Side chain by side chain: a minibinder for a DUF433 protein

The target, a DUF433 domain-containing protein: MNNITIDPTIRFGKPTIKGTRITVEEVIGALAGGMDFAEITKEYGLTKNQILFAVKYVAGWMQGEVTQKYEMLARC

The starting design, a 74-residue minibinder: SMDEAEIVRSLRILVRLDEIEDKRRRRRAVRENRREFERMFERAERRARDPRERRRIERFKRFVFNTLRIIEED

In silico complex, binder last:
Amino acid sequence: MNNITIDPTIRFGKPTIKGTRITVEEVIGALAGGMDFAEITKEYGLTKNQILFAVKYVAGWMQGEVTQKYEMLARC
Amino acid sequence: SMDEAEIVRSLRILVRLDEIEDKRRRRRAVRENRREFERMFERAERRARDPRERRRIERFKRFVFNTLRIIEED
């Protein structure tokens, strides 16, 4: 299942939600910054599933299951 | 206060909760795990030594609880 895109021509190769230019980092930061679903939908135009794809990607990354590392959840 | 193992376990729980297809079972599991997360964050907040550590805990707490709300949503 290909729900996250890593493309050098999009956001300098940062993982993004498939079909958008919204990075996984942006979604995680929005959640960590206190935005609720309605606010994220208004700001980024993402569905519930798209938001949760970002969460699932980070969970897999933390387990060493993906090729890139994100440490933003362990940092402020 | 919060080590990598706690963060990884927290993320795994969120993924597992999202994978529950039955809405009633998912809501019940979210409620149960919300209580456990509340206790975890209380402990982490008590042990925090400086403002930077407190800010990291606060951000992760917001992330977890906002994600739980999204998972719970119909």
């Amino acid at each position: 299942m290909n729900n996250i895109t890593i493309d050098p021509t999009i956001r300098f190769g940062k993982p993004t939600i498939k079909g958008t230019r919204i990075t996984v980092e942006e979604v995680i930061g929005a959640l960590a910054g206190g935005m609720d679903f309605a606010e994220i939908t208004k700001e980024y135009g993402l569905t519930k599933n798209q938001i949760l794809f970002a969460v699932k990607y980070v969970a897999g990354w933390m387990q060493g299951e993906v090729t890139q590392k994100y440490e933003m959840l362990a940092r402020c | 206060s919060m080590d990598e193992a706690e963060i990884v376990r927290s993320l795994r729980i969120l993924v597992r909760l999202d994978e529950i297809e039955d809405k009633r079972r998912r809501r019940r599991a979210v409620r149960e795990n919300r209580r456990e997360f509340e206790r975890m964050f209380e402990r982490a907040e008590r042990r925090a030594r400086d403002p930077r550590e407190r800010r990291r805990i606060e951000r992760f707490k917001r992330f977890v609880f906002n994600t739980l709300r999204i998972i719970e949503e119909d």

The site is mostly helical and largely hydrophobic. The binder's third helix lies across target residues I28, L31, A32, I51, L52 and V55 and runs past the G34–D36 loop, with the binder's tail reaching target F37 and K48. Its first helix meets the target's L52, K56, A59, M62 and Q63.

All structures and binding changes here are computed predictions, not experimental observations. Each variant carries one or more replacements in the binder and is compared with the reference, the best design up to that point.

1. Problem: Is R62Y predicted to strengthen or weaken the complex? Solution: It weakens it. Binder R62, in the third helix, rests against target A32 and G34. The tyrosine variant has no reliable modelled position, so its contacts are unknown. A rigid ring may fit these small residues less well than a flexible chain does.

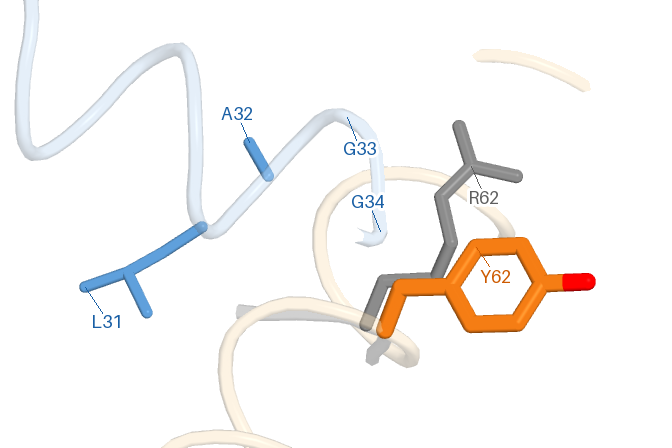
R62Y near target L31, A32, G33 and G34, with the old side chain gray, the new one orange and the target's residues blue. These views use one predicted model apiece and draw its polar contacts as dashes; the description keeps to bonds found in a majority of the models.

2. Problem: Does the T67W/I70W variant outperform the reference in predicted binding? Solution: No, it underperforms. In the third helix, T67 touches target V55, while I70 sits among K48, I51 and L52. With the tryptophans, the binder cannot be placed with confidence. Crowding is a plausible cause, though neither replacement can be singled out.

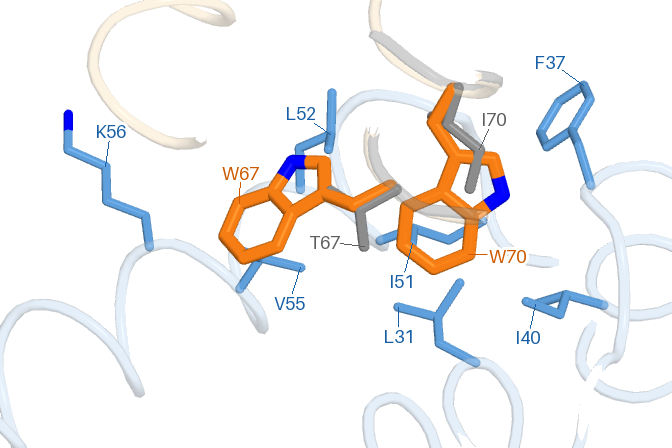
T67W/I70W laid onto the earlier design's pose, with target L31, F37, I51, L52 and V55.

3. Problem: Should we expect R59H/E73D to leave binding intact, or change it? Solution: Change it, for the worse. Third-helix R59 lies against target A32 and C76. E73, in the tail, touches target F37 and shares a backbone hydrogen bond with K48. Both replacements shorten a side chain and may leave it out of reach of its partners, but the modelled complex is too uncertain to tell.

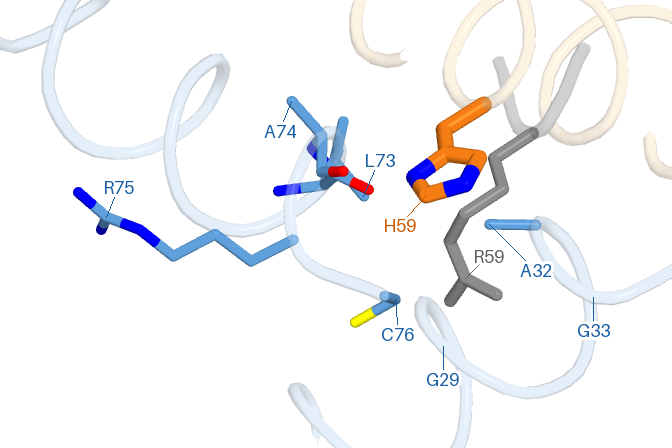
R59H near target A32, G33, L73 and C76.

4. Problem: In what direction, if any, would M40F/N66L move predicted binding? Solution: Downward. M40, in the second helix, has no lasting contact with the target, whereas third-helix N66 hydrogen-bonds to the backbone of target L31 and M35. Leucine's side chain cannot make those bonds. That is a likely cost, but no dependable arrangement emerges, and M40F may contribute.

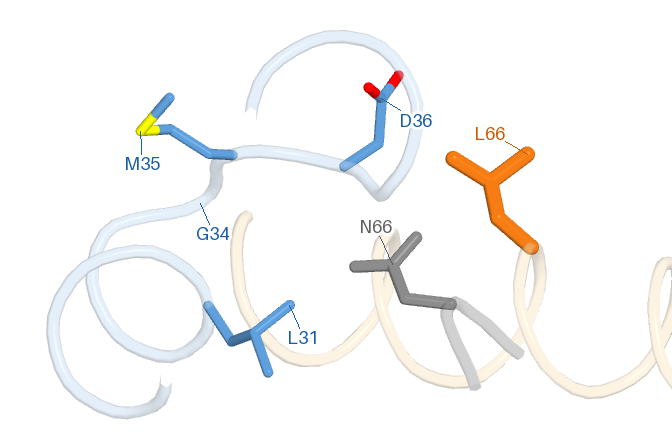
N66L beside target L31, G34, M35 and D36.

5. Problem: Is N66D/I71R bad news for predicted binding? Solution: Yes, it is, and the binder's placement becomes uncertain. Aspartate has nearly the shape of N66 but lacks the amide NH2 that can donate a hydrogen bond to the target backbone. I71R trades a hydrophobic third-helix contact with target L52 for a positive charge near target K48. Either could be responsible.

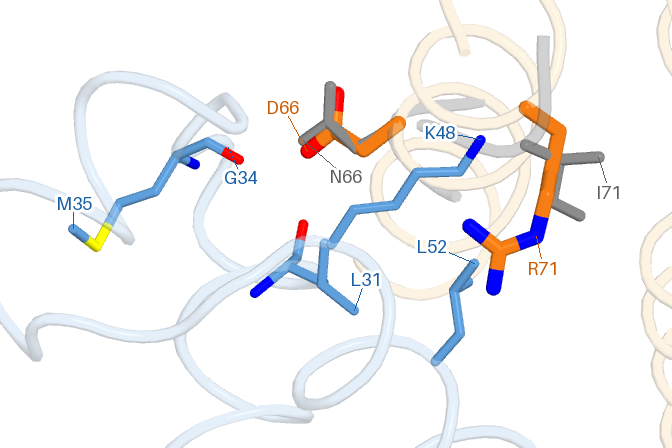
N66D/I71R laid onto the earlier design's pose, with target L31, M35, K48 and L52.

6. Problem: Is the E73I variant predicted to bind worse than the reference? Solution: No, it is far better. Isoleucine keeps the contact with target F37 and the backbone hydrogen bond with K48, and now nestles against K48 too. Binder I71 gains a backbone hydrogen bond with that lysine, while binder I70 loses touch with it and binder F60 leaves target L73. An aromatic ring and a lysine's hydrocarbon stem apparently favor a compact hydrophobic neighbor over an acid. E73I is carried forward as the reference.

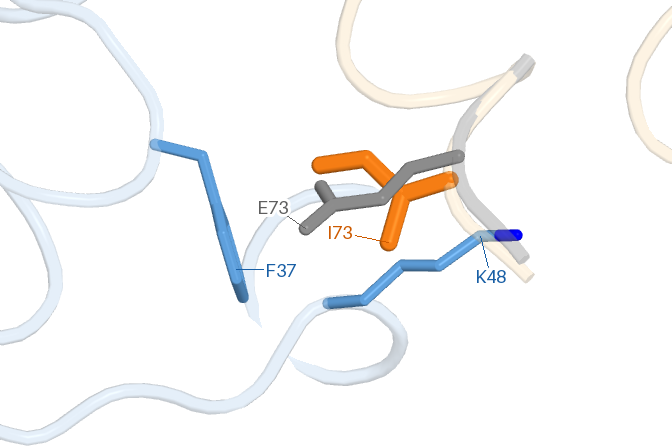
E73I with target F37 and K48.

7. Problem: Does R62K/I73F strengthen or weaken the modelled complex? Solution: It weakens it greatly. Position 62 shifts from target A32 to G34. F73 keeps the backbone hydrogen bond with target K48 but no longer lies snugly against it or F37, and I71 loses its hydrogen bond. New contacts do not compensate: binder I7 reaches target Y70, binder I70 returns to K48, and binder D74 forms a salt bridge with K48. The lost fit at 73 is a suspect, though R62K may share the blame.

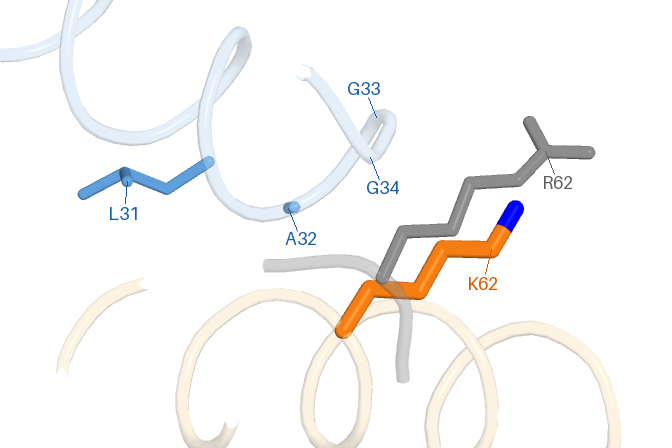
R62K near target L31, A32, G33 and G34.

8. Problem: Is the N66Y variant expected to outperform the reference at binding? Solution: No, it falls far short, with no trustworthy placement on the target. This replacement comes alone, so the loss belongs to position 66. Asparagine's short amide bonds to the backbone of target L31 and M35; tyrosine is probably too bulky, with its hydroxyl too far out, to do the same.

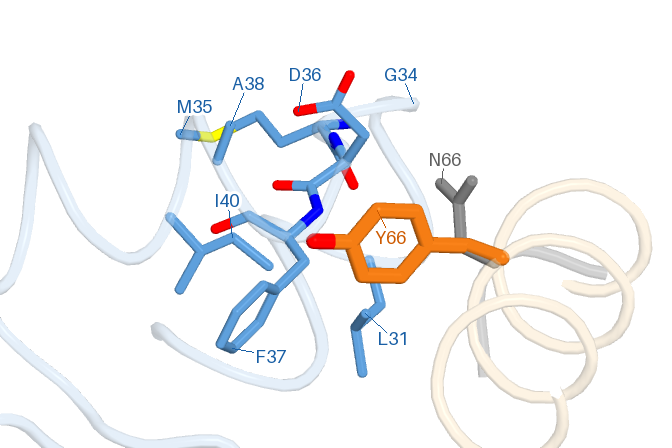
N66Y laid onto the earlier design's pose, with target L31, G34, M35, D36 and F37.

9. Problem: Should we expect R12A to leave binding intact, or change it? Solution: Change it, much for the worse. In the reference, first-helix R12 leans on target Q63. Alanine removes most of that side chain, and the predicted complex becomes unreliable. This modest contact does not explain so large a drop.

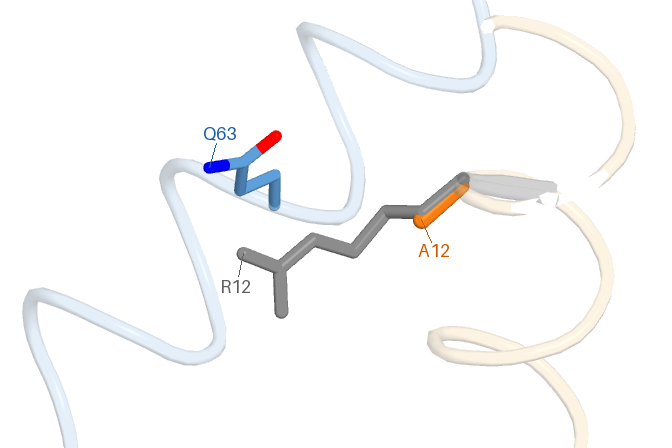
R12A laid onto the earlier design's pose, with target Q63.

10. Problem: In what direction would A5L/D18K move predicted binding? Solution: Sharply downward. Both positions are in the first helix, where A5 has no regular target partner and D18 only grazes target L52. The variant finds no convincing position. Reversing the charge at 18 could repel target K48 and K56, but that is an inference, and A5L is not tested separately.

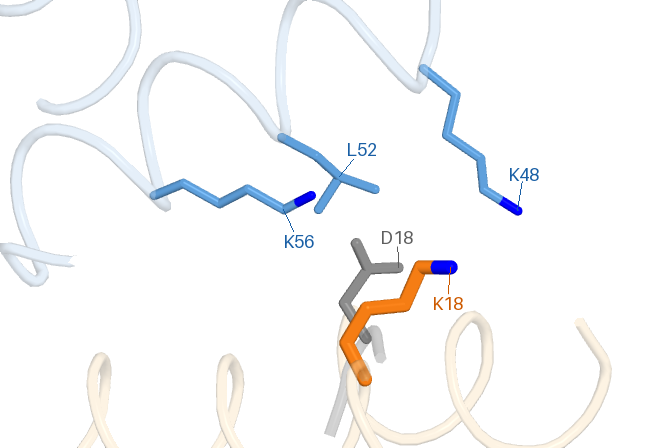
D18K near target K48, L52 and K56.

11. Problem: Is I73Y bad news for predicted binding? Solution: Yes, very bad news. Tyrosine loses isoleucine's contact with target F37 and the backbone hydrogen bond with K48, which it now merely brushes. As with phenylalanine, a flat ring seems unable to settle where the branched side chain fits.

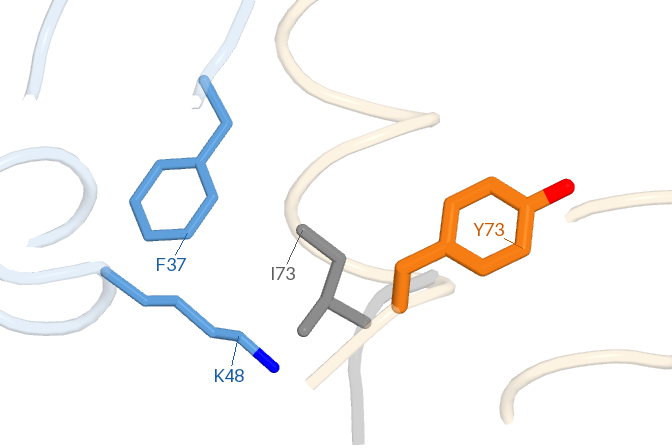
I73Y with target F37 and K48.

12. Problem: Is the F63Y/N66H variant predicted to bind worse than the reference? Solution: Yes, far worse, and its arrangement is in doubt. Third-helix F63 sits among target I28, L31, A32 and V55, hydrophobic surroundings with little to offer an added hydroxyl. Histidine at 66 can form hydrogen bonds, but with a different reach and geometry from asparagine. Either replacement, or both, may be at fault.

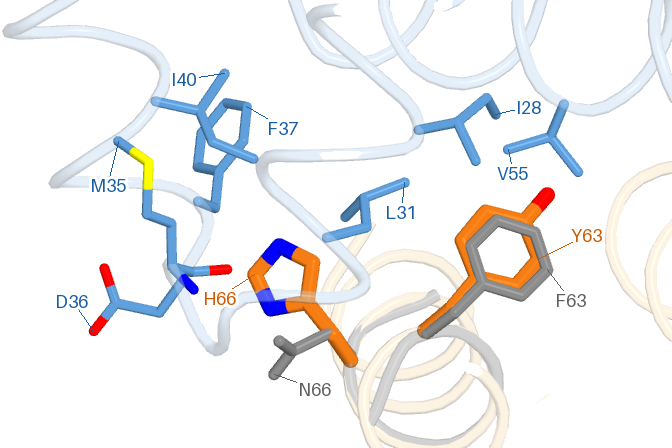
F63Y/N66H laid onto the earlier design's pose, with target I28, L31, M35 and V55.

13. Problem: Is I73W expected to strengthen or weaken the complex? Solution: It weakens it, though less than I73Y does. Tryptophan retains the contact with target F37 and the backbone hydrogen bond with K48, which may explain the milder loss. It gives up isoleucine's close fit against K48, however, so extra hydrophobic bulk appears to be no substitute for shape.

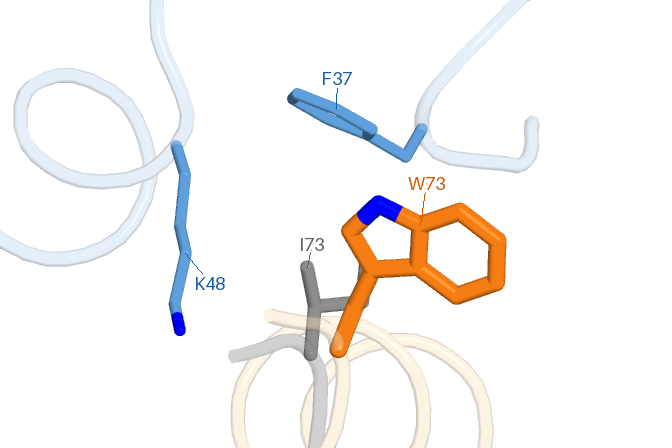
I73W with target F37 and K48.

14. Problem: Does the R26K/R59W variant outperform the reference in predicted binding? Solution: No, it underperforms badly, and the binder cannot be reliably positioned. Second-helix R26 lies close to the like-charged target K48, and lysine preserves that charge. R59W puts a large rigid ring where a flexible chain rests on target A32. The tryptophan is the more drastic replacement, but the effects cannot be separated.

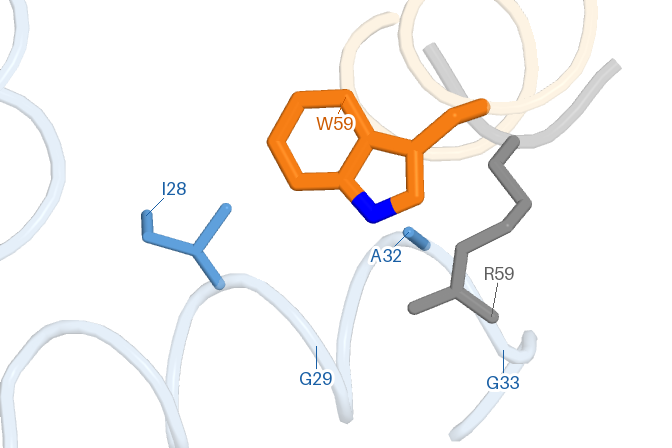
R59W near target I28, G29, A32 and G33.

15. Problem: Should we expect R12S/R62N to leave binding intact, or change it? Solution: Change it, for the better. Where R62 only rests on target A32, N62 hydrogen-bonds to its backbone and touches both A32 and G34. Binder I70 also regains contact with target K48, while S12 hardly reaches target Q63. The new hydrogen bond is an attractive explanation, but neither replacement is tested alone. Arginine is evidently dispensable at 12 in this combination, which leaves the R12A result unexplained. R12S/R62N joins E73I in the new reference.

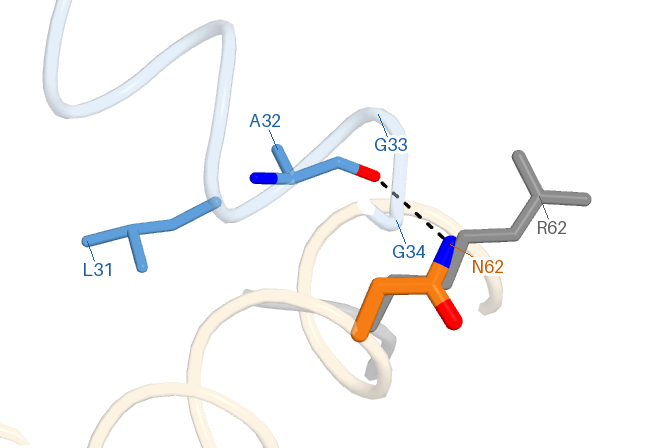
R62N near target L31, A32, G33 and G34.

16. Problem: In what direction, if any, would E4F move predicted binding? Solution: Downward. E4, near the start of the first helix, only skims target V66 and K69. Phenylalanine makes fuller contact, with target M62 and V66, yet fares worse. Losing a polar partner for K69 may outweigh the added hydrophobic contact.

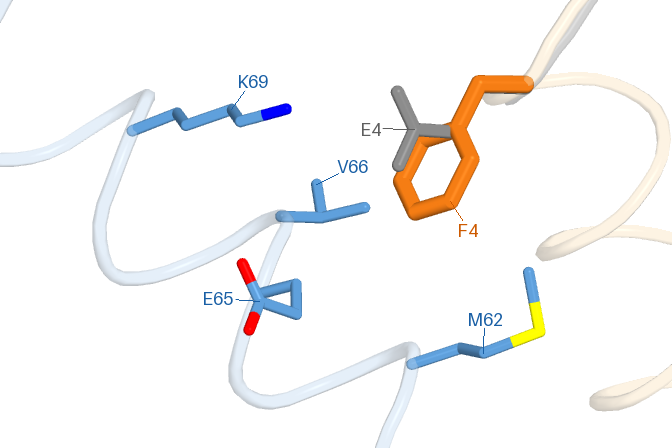
E4F near target M62, E65, V66 and K69.

17. Problem: Is E4Q bad news for predicted binding? Solution: No, it is neither good nor bad. Glutamine keeps glutamate's length without its charge, and replaces the glancing contacts with a hydrogen bond to target K69 and a contact with M62. A negative charge thus seems unnecessary here. With no clear gain, the reference keeps E4.

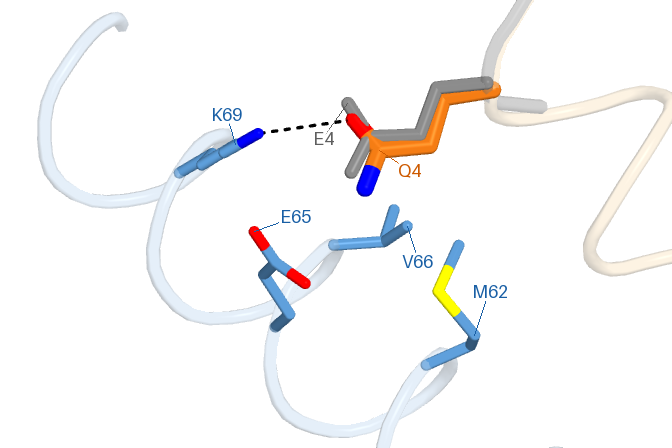
E4Q near target M62, E65, V66 and K69.

18. Problem: Is the E4D variant predicted to bind worse than the reference? Solution: Yes, it is worse. Aspartate loses the light touch on target V66 and forms a salt bridge with K69, so the contacts do not readily explain the decline. One possibility is that this position prefers a longer polar side chain, as in glutamate and glutamine, which also suit a helix better.

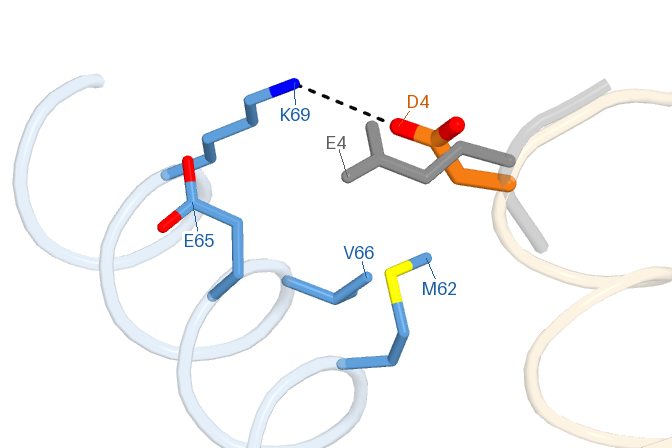
E4D near target M62, E65, V66 and K69.

The best design overall carries R12S/R62N/E73I. It has a confidently modelled interface and is predicted to bind far better than the starting design.

Its sequence: SMDEAEIVRSLSILVRLDEIEDKRRRRRAVRENRREFERMFERAERRARDPRERRRIERFKNFVFNTLRIIEID

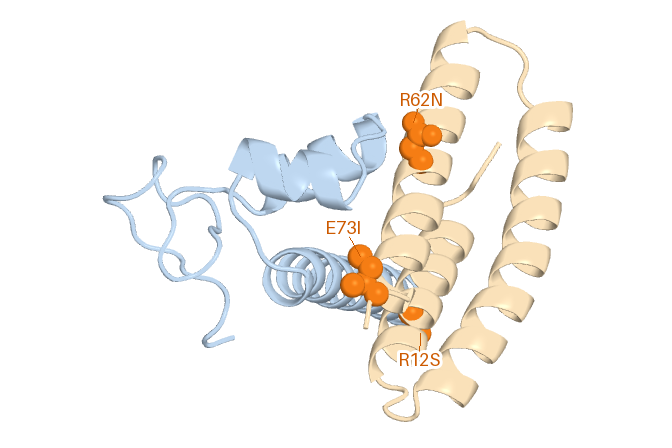
The whole final complex, with the target pale blue, the binder pale orange and the side chains that differ from the start as orange spheres.

What does this target want from a binder? The predictions favor a third helix that combines hydrophobic fit with hydrogen bonds to the target backbone. Binder F63 covers target I28, L31, A32 and V55; T67 meets V55; and I70 and I71 lie against L52, with I70 also reaching F37, K48 and I51. On the first helix, V8, L11 and V15 supply hydrophobic contacts along target K56 to Q63, although these positions are never varied.

Beside the target's loop, the predictions favor short amides: binder N66 for the backbone of L31 and M35 and, on the evidence of a paired replacement, N62 alongside S12 for the backbone of A32. The clearest single gain is isoleucine at binder position 73, a compact branched side chain against target F37 and K48. At binder position 4, glutamate and glutamine do about equally well.

The predictions disfavor aromatic rings at binder positions 4, 62, 66 and 73, aspartate at 4 and alanine at 12. Every variant that replaces N66 loses ground. Bulkier residues at 59, 63, 67 and 70, and positive charges at 18 and 71, also warrant caution, though they appear only in pairs. An extra contact, even a salt bridge, does not by itself mean better predicted binding.